The target is the SCP domain-containing protein from Osteoglossocephalai.

Target sequence: MGCALCTSNNSLCLSVADSSFEAEFLQTHNAYRRQHGAPPLTINKNLCRSSQEWAEHLLSIRTLMHSNGEYGENVYYAWSSANKRLTVESWYSEIKDYNFSRPGFSSKTGHFTQVVWKDTNEVGVGLATDGNTTFVVGQYLPAGNISNAGYFERNVLPPQDNGDSTLTTHQVQVERRKR

Starting minibinder: DEEVERQLKIIRNTLKNMTDESAFVHMLNFIAENTEEEKDKRKYKKLYEEVTKKVSPDAEKRIKKIIKKLN

Backbone model:
Amino acid sequence: MGCALCTSNNSLCLSVADSSFEAEFLQTHNAYRRQHGAPPLTINKNLCRSSQEWAEHLLSIRTLMHSNGEYGENVYYAWSSANKRLTVESWYSEIKDYNFSRPGFSSKTGHFTQVVWKDTNEVGVGLATDGNTTFVVGQYLPAGNISNAGYFERNVLPPQDNGDSTLTTHQVQVERRKR
Amino acid sequence: DEEVERQLKIIRNTLKNMTDESAFVHMLNFIAENTEEEKDKRKYKKLYEEVTKKVSPDAEKRIKKIIKKLN
């Protein structure tokens, strides 16, 4: 039953290690969101199930494309030789192309703007891999990237720090409990 | 280069079925930034530029030529 990759010697391994990946995915989002004045996201299990199904589909067809749901969506492709588990960082890196003085949607920045979208509350994540090809899907509710007037201005705020991690590190240490 | 061939398959499939430019553009930029061989990196960056230009039908032909040279 399952796909050929699952029945041979590779499984869709998200379920084996996915709680650790899911936690890192969420924590990285929330670190960037805090820098941009956006409230933290929480995990939505239905979005995780939906994201996982889409990631598996992308792997089966070897194609990067969006699904057609009522959520926001970021997609990611990686291969083993470039295996940096930096999905959220890769999406966020689009900030280098975002002009905060002329806010709006662009194909070069749409992943970044969804990551930091202030009104988004929930996220789900799925990951599918055969060991050589990896797809990651993030889905968001409410969806970001609404192009109506005023939406990007209010939802994609500039970062609060100057790129120096010293102040951000202090804020994190103050907010975390000691073990 | 089995890894390059796998990448090219995904690039070709994604271009053929492209319904959202953002995912394709992000994928190309990610591949270019994480490719070590300078000759391949330059070809991926050139591909990224051609896709983001969105010029006429000739752009698709130029994109296919760049992809063929990555073999």

All structures and binding changes here are predictions from a computational model, not measurements.

Introducing E3F+M27Y into the starting binder, the initial template, sharply lowers its predicted affinity. In the template, Glu3 hydrogen-bonds to and rests against target Trp79, while Met27 on helix 2 lies against target Leu64 and Tyr77. The mutant cannot be placed reliably on the target. Rigid rings may fit poorly where flexible chains sat, but either mutation could be responsible.

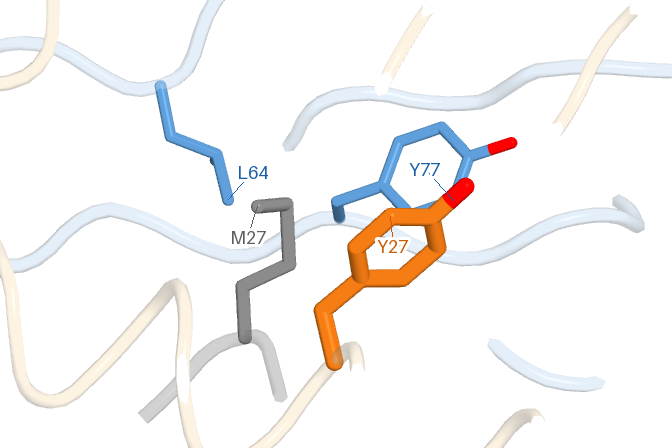
M27Y beside target Leu64 and Tyr77, with the old side chain gray, the new one orange and target residues blue. In every panel, a dashed line is a polar contact in that particular model; the description keeps to bonds found in a majority of the models.

The E3Y+M27Y design is predicted to bind far more loosely than the template. Tyrosine at binder position 3 could hydrogen-bond as the glutamate does, yet again no dependable pose emerges. M27Y is the shared suspect, though both designs also put an aromatic ring at position 3.

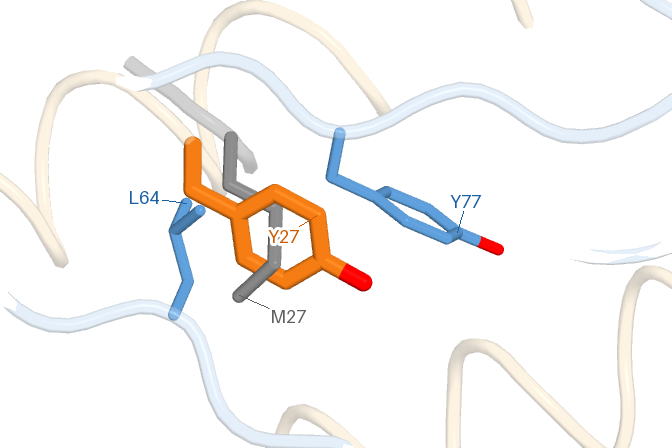
M27Y laid onto the earlier design's pose, with target Leu64 and Tyr77.

Y48L greatly improves predicted affinity, and this design becomes the template. Neither tyrosine nor leucine at this helix 3 position makes lasting contact with the target, but the binder shifts. Its loop residues Asn17 and Thr19 now meet target Met65, and Thr19 hydrogen-bonds to the backbone of target His66, while binder His26 stops packing against target Glu94. The smaller side chain may act indirectly, by changing how the binder's helices settle together.

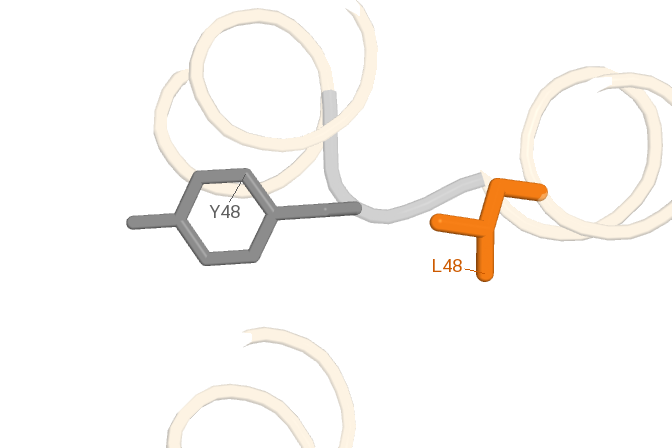
Y48L, with the old binder laid onto the new pose and no target residue near enough to draw.

With N34R, the binder is expected to bind about as strongly as before, so the template stays. Asparagine and arginine at this helix 2 position both lean on target Trp79, and the added length and charge find no new steady partner.

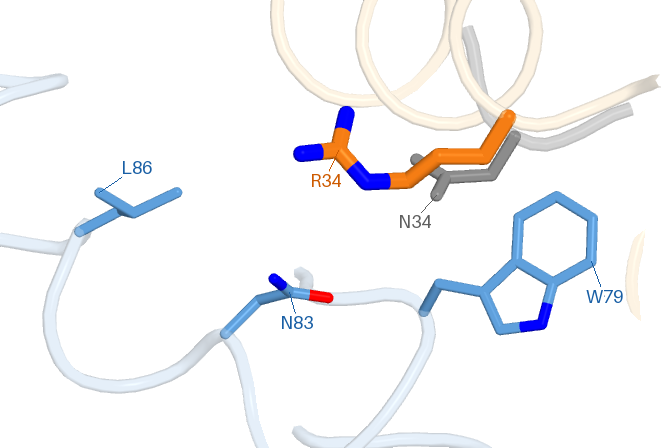
N34R with target Trp79, Asn83 and Leu86.

N13V+N34D pushes predicted binding steeply downward. The template's Asn13, on helix 1, hydrogen-bonds to the backbone of target Ile61 and Arg62 and touches Thr63, whereas the mutant has no reliable pose. Valine's side chain cannot make those bonds, a plausible cause, although the new negative charge at binder position 34, formerly against target Trp79, may also contribute.

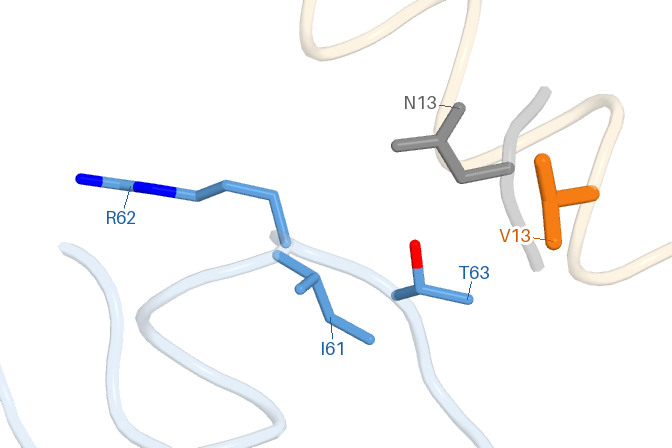
N13V with target Ile61, Arg62 and Thr63.

For Q7Y+T35W, the computed effect is negligible, and neither mutation is kept. Binder Gln7 on helix 1 only grazes target Tyr77 and Trp79, while tyrosine settles against Trp79. Binder Arg6 also gains contact with target Asn132. At loop position 35, threonine brushes target Trp79 but tryptophan finds no steady partner. The extra aromatic surface brings no evident net benefit.

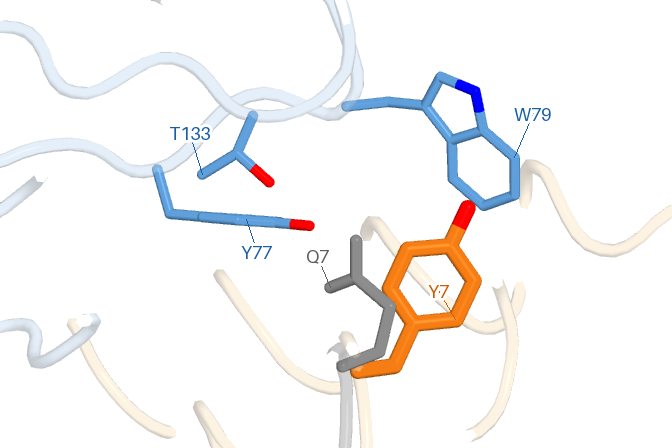
Q7Y with target Tyr77, Trp79 and Thr133.

Introducing I10V+N13D into helix 1 greatly lowers predicted affinity. Val10 keeps isoleucine's contact with target Arg62 and adds Tyr77. Asp13 still touches target Thr63 but loses the backbone bonds to Ile61 and Arg62. Elsewhere, binder Asn17 leaves target Met65 and binder Glu3 reaches target Asn132. Aspartate lacks asparagine's amide hydrogens, so this result and the N13V design both suggest that the target loop needs a hydrogen-bond donor, though neither isolates position 13.

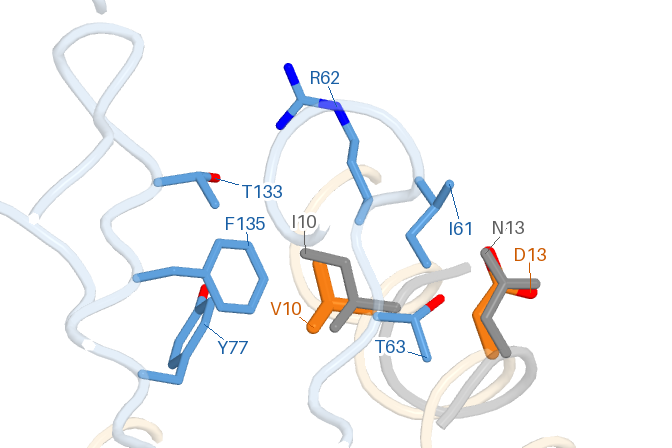
I10V+N13D with target Ile61, Arg62, Thr63, Tyr77, Thr133 and Phe135.

The S22R+N34R design is predicted to bind more tightly than the template and replaces it. On helix 2, Ser22's hydrogen bond to target Glu94 gives way to Arg22 packing against target Lys108 and His111, while Arg34 stays on target Trp79. Binder His26 gains a hydrogen bond to target Ser90, and binder Glu3 meets target Asn132. The gain comes despite Arg22 and the binder's own Arg62 lying near positively charged target Lys96. Since N34R alone changes little, S22R appears to make the difference, at least alongside Arg34.

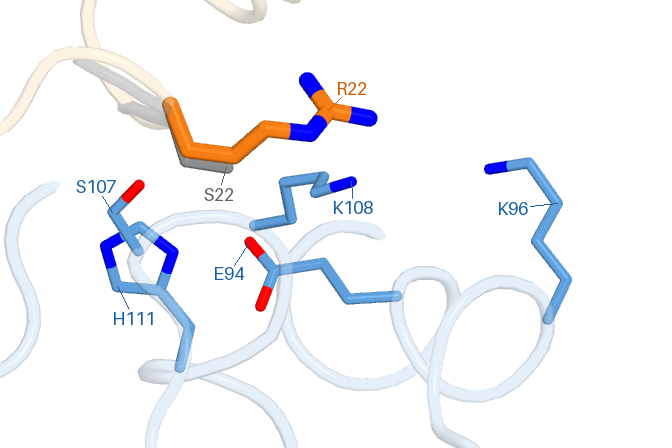
S22R with target Glu94, Lys96, Ser107, Lys108 and His111.

I31L+D58E severely weakens modelled affinity. Leu31 on helix 2 retains isoleucine's contact with target Tyr77 and adds Trp79, and Glu58 on helix 4 meets target Lys108 as aspartate does. Binder Arg22 even gains a salt bridge to target Asp97 and a bond to the Lys108 backbone. These contacts do not explain the drop. Binder His26 does lose its hydrogen bonds to target Ser90 and Glu94, so helix 2 may sit less favorably.

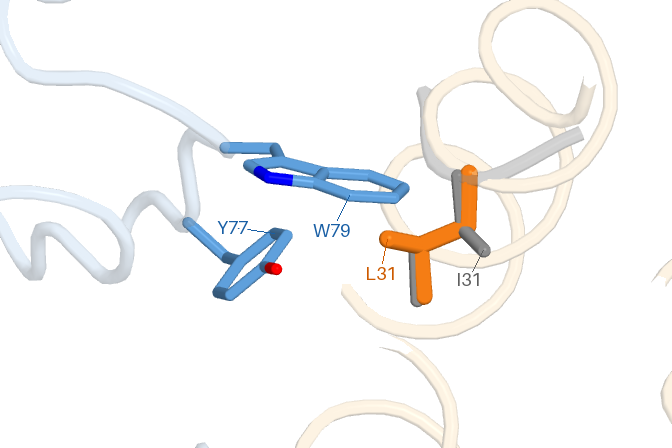
I31L with target Tyr77 and Trp79.

With K9E+F30H, the binder is expected to bind more strongly, and both mutations join the template. Lys9 on helix 1 hardly reaches target Arg62 and shares its charge, whereas Glu9 forms a salt bridge with it. His30 on helix 2 keeps phenylalanine's contacts with target Ala78 and Trp79, adding Tyr77 and a hydrogen bond to the Trp79 backbone. Binder Arg6 trades a like-charge approach to target Arg62 for a bond through its own backbone, and binder His26 gains target Tyr76 but loses its bond to Glu94. Either mutation could supply the improvement.

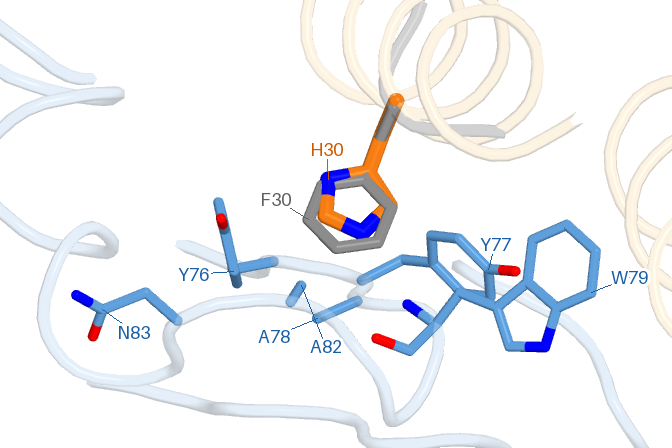
F30H with target Tyr76, Tyr77, Ala78, Trp79, Ala82 and Asn83.

H30N+R34N barely moves predicted binding and is not carried forward. Asn30 preserves histidine's bond to the target Trp79 backbone and its packing against Tyr77 and Ala78, though not against Trp79. Asn34 gives up arginine's contact with target Ala82 but stays on Trp79 and bonds to its backbone. Binder His26 swaps target Tyr76 for a bond to Glu94. These exchanges seem to balance.

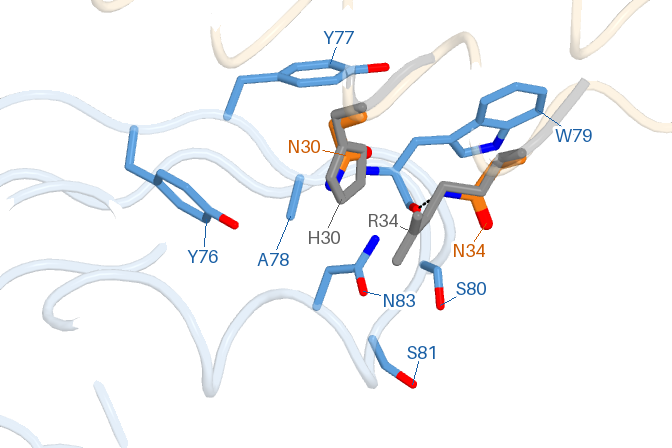
H30N+R34N with target Tyr76, Tyr77, Ala78, Trp79, Ser80, Ser81 and Asn83.

For R22S+H30N, the computed verdict is about even, leaving the template in place. Asn30 again holds the target Trp79 backbone. Ser22 only hydrogen-bonds to target Glu94, replacing arginine's packing against target Glu94 and Lys108, its salt bridge to Asp97 and its bond to the Lys108 backbone. Relief from repulsion by target Lys96 may offset those losses. Despite its earlier benefit, Arg22 looks dispensable in this setting.

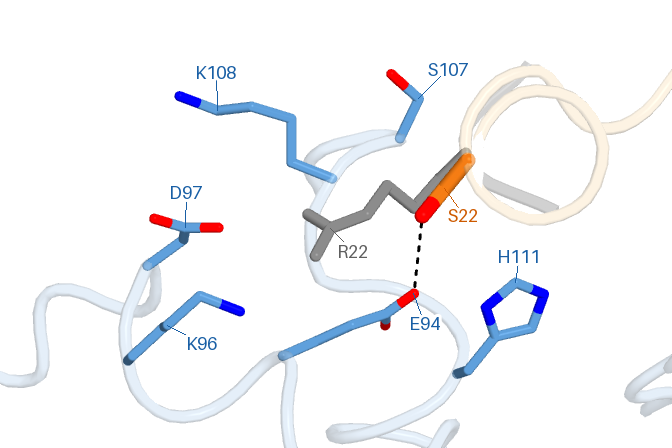
R22S with target Glu94, Lys96, Asp97, Ser107, Lys108 and His111.

Introducing I31A+D58T lowers predicted affinity by a wide margin. Binder Ile31 lies against target Tyr77 and Trp79, and binder Asp58 against target Lys108, but neither replacement maintains a target contact. Binder His30 also loses target Ala78 and its bond to the Trp79 backbone, and binder Arg6 returns to a like-charge approach to target Arg62. Alanine is probably too short to reach the aromatic pair, although D58T may share the blame.

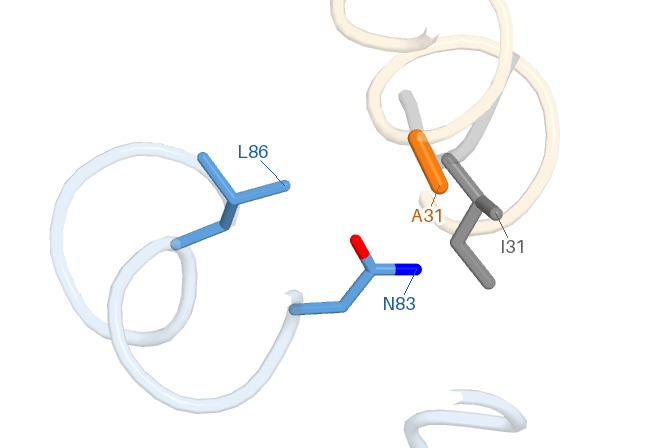
I31A, with the old binder laid onto the new pose and target Asn83 and Leu86 drawn.

The H30L+I31V design is predicted to be on par with the template, which is retained. Val31 touches target Tyr77 and Trp79 just as isoleucine does, perhaps because both branch at the beta carbon. Leu30 keeps only target Tyr77, and binder Arg6 loses its backbone bond to target Arg62. The His30 hydrogen bond to the target backbone therefore seems inessential.

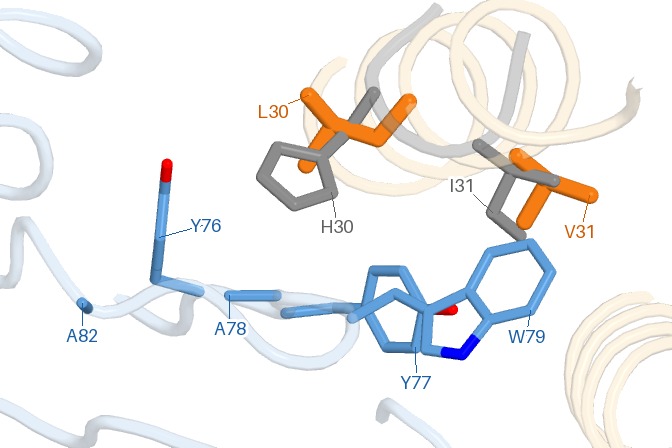
H30L+I31V with target Tyr76, Tyr77, Ala78, Trp79 and Ala82.

T14F+N17Y drives predicted binding far down. In the template, Thr14 on helix 1 nestles against target Leu64 and hydrogen-bonds to its backbone, while Asn17 touches target Met65. The mutant yields no trustworthy pose. Phenylalanine removes the hydroxyl, and two large rings may crowd this target loop, but their effects cannot be separated.

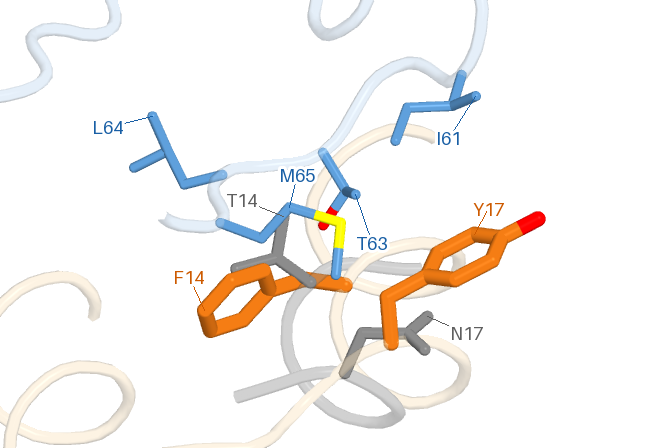
T14F+N17Y with target Ile61, Thr63, Leu64 and Met65.

The best design overall carries K9E+S22R+F30H+N34R+Y48L. It has a confidently modelled interface and is predicted to bind far better than the starting binder.

Final sequence: DEEVERQLEIIRNTLKNMTDERAFVHMLNHIAERTEEEKDKRKYKKLLEEVTKKVSPDAEKRIKKIIKKLN

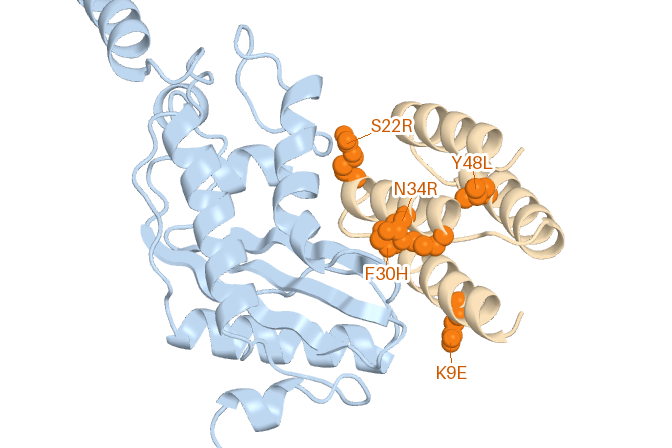
The final complex, with the target pale blue, the binder pale orange and side chains that differ from the start as orange spheres.

Along the target loop from Ile61 to His66, the predictions favor compact polar side chains that hydrogen-bond to the backbone: binder Asn13, Thr14 and Thr19, with Asn17 beside target Met65. An acidic residue at binder position 9 complements target Arg62. Away from the interface, leucine is favored over tyrosine at binder position 48, the one large gain traced to a single mutation.

Around target Tyr77 and Trp79, the predictions favor keeping binder Met27 and a beta-branched isoleucine or valine at position 31. Binder positions 22, 30 and 34 are more permissive: in the combinations tried, 22 accepts arginine or serine, 30 histidine, asparagine or leucine, and 34 arginine or asparagine. Binder Asp58 is best left beside target Lys108.

The predictions disfavor designs with aromatic rings at binder positions 3, 14, 17 and 27, valine or aspartate at 13, valine at 10, aspartate at 34, leucine or alanine at 31, and glutamate or threonine at 58. Each of these warnings comes from paired mutations, so some may be harmless alone.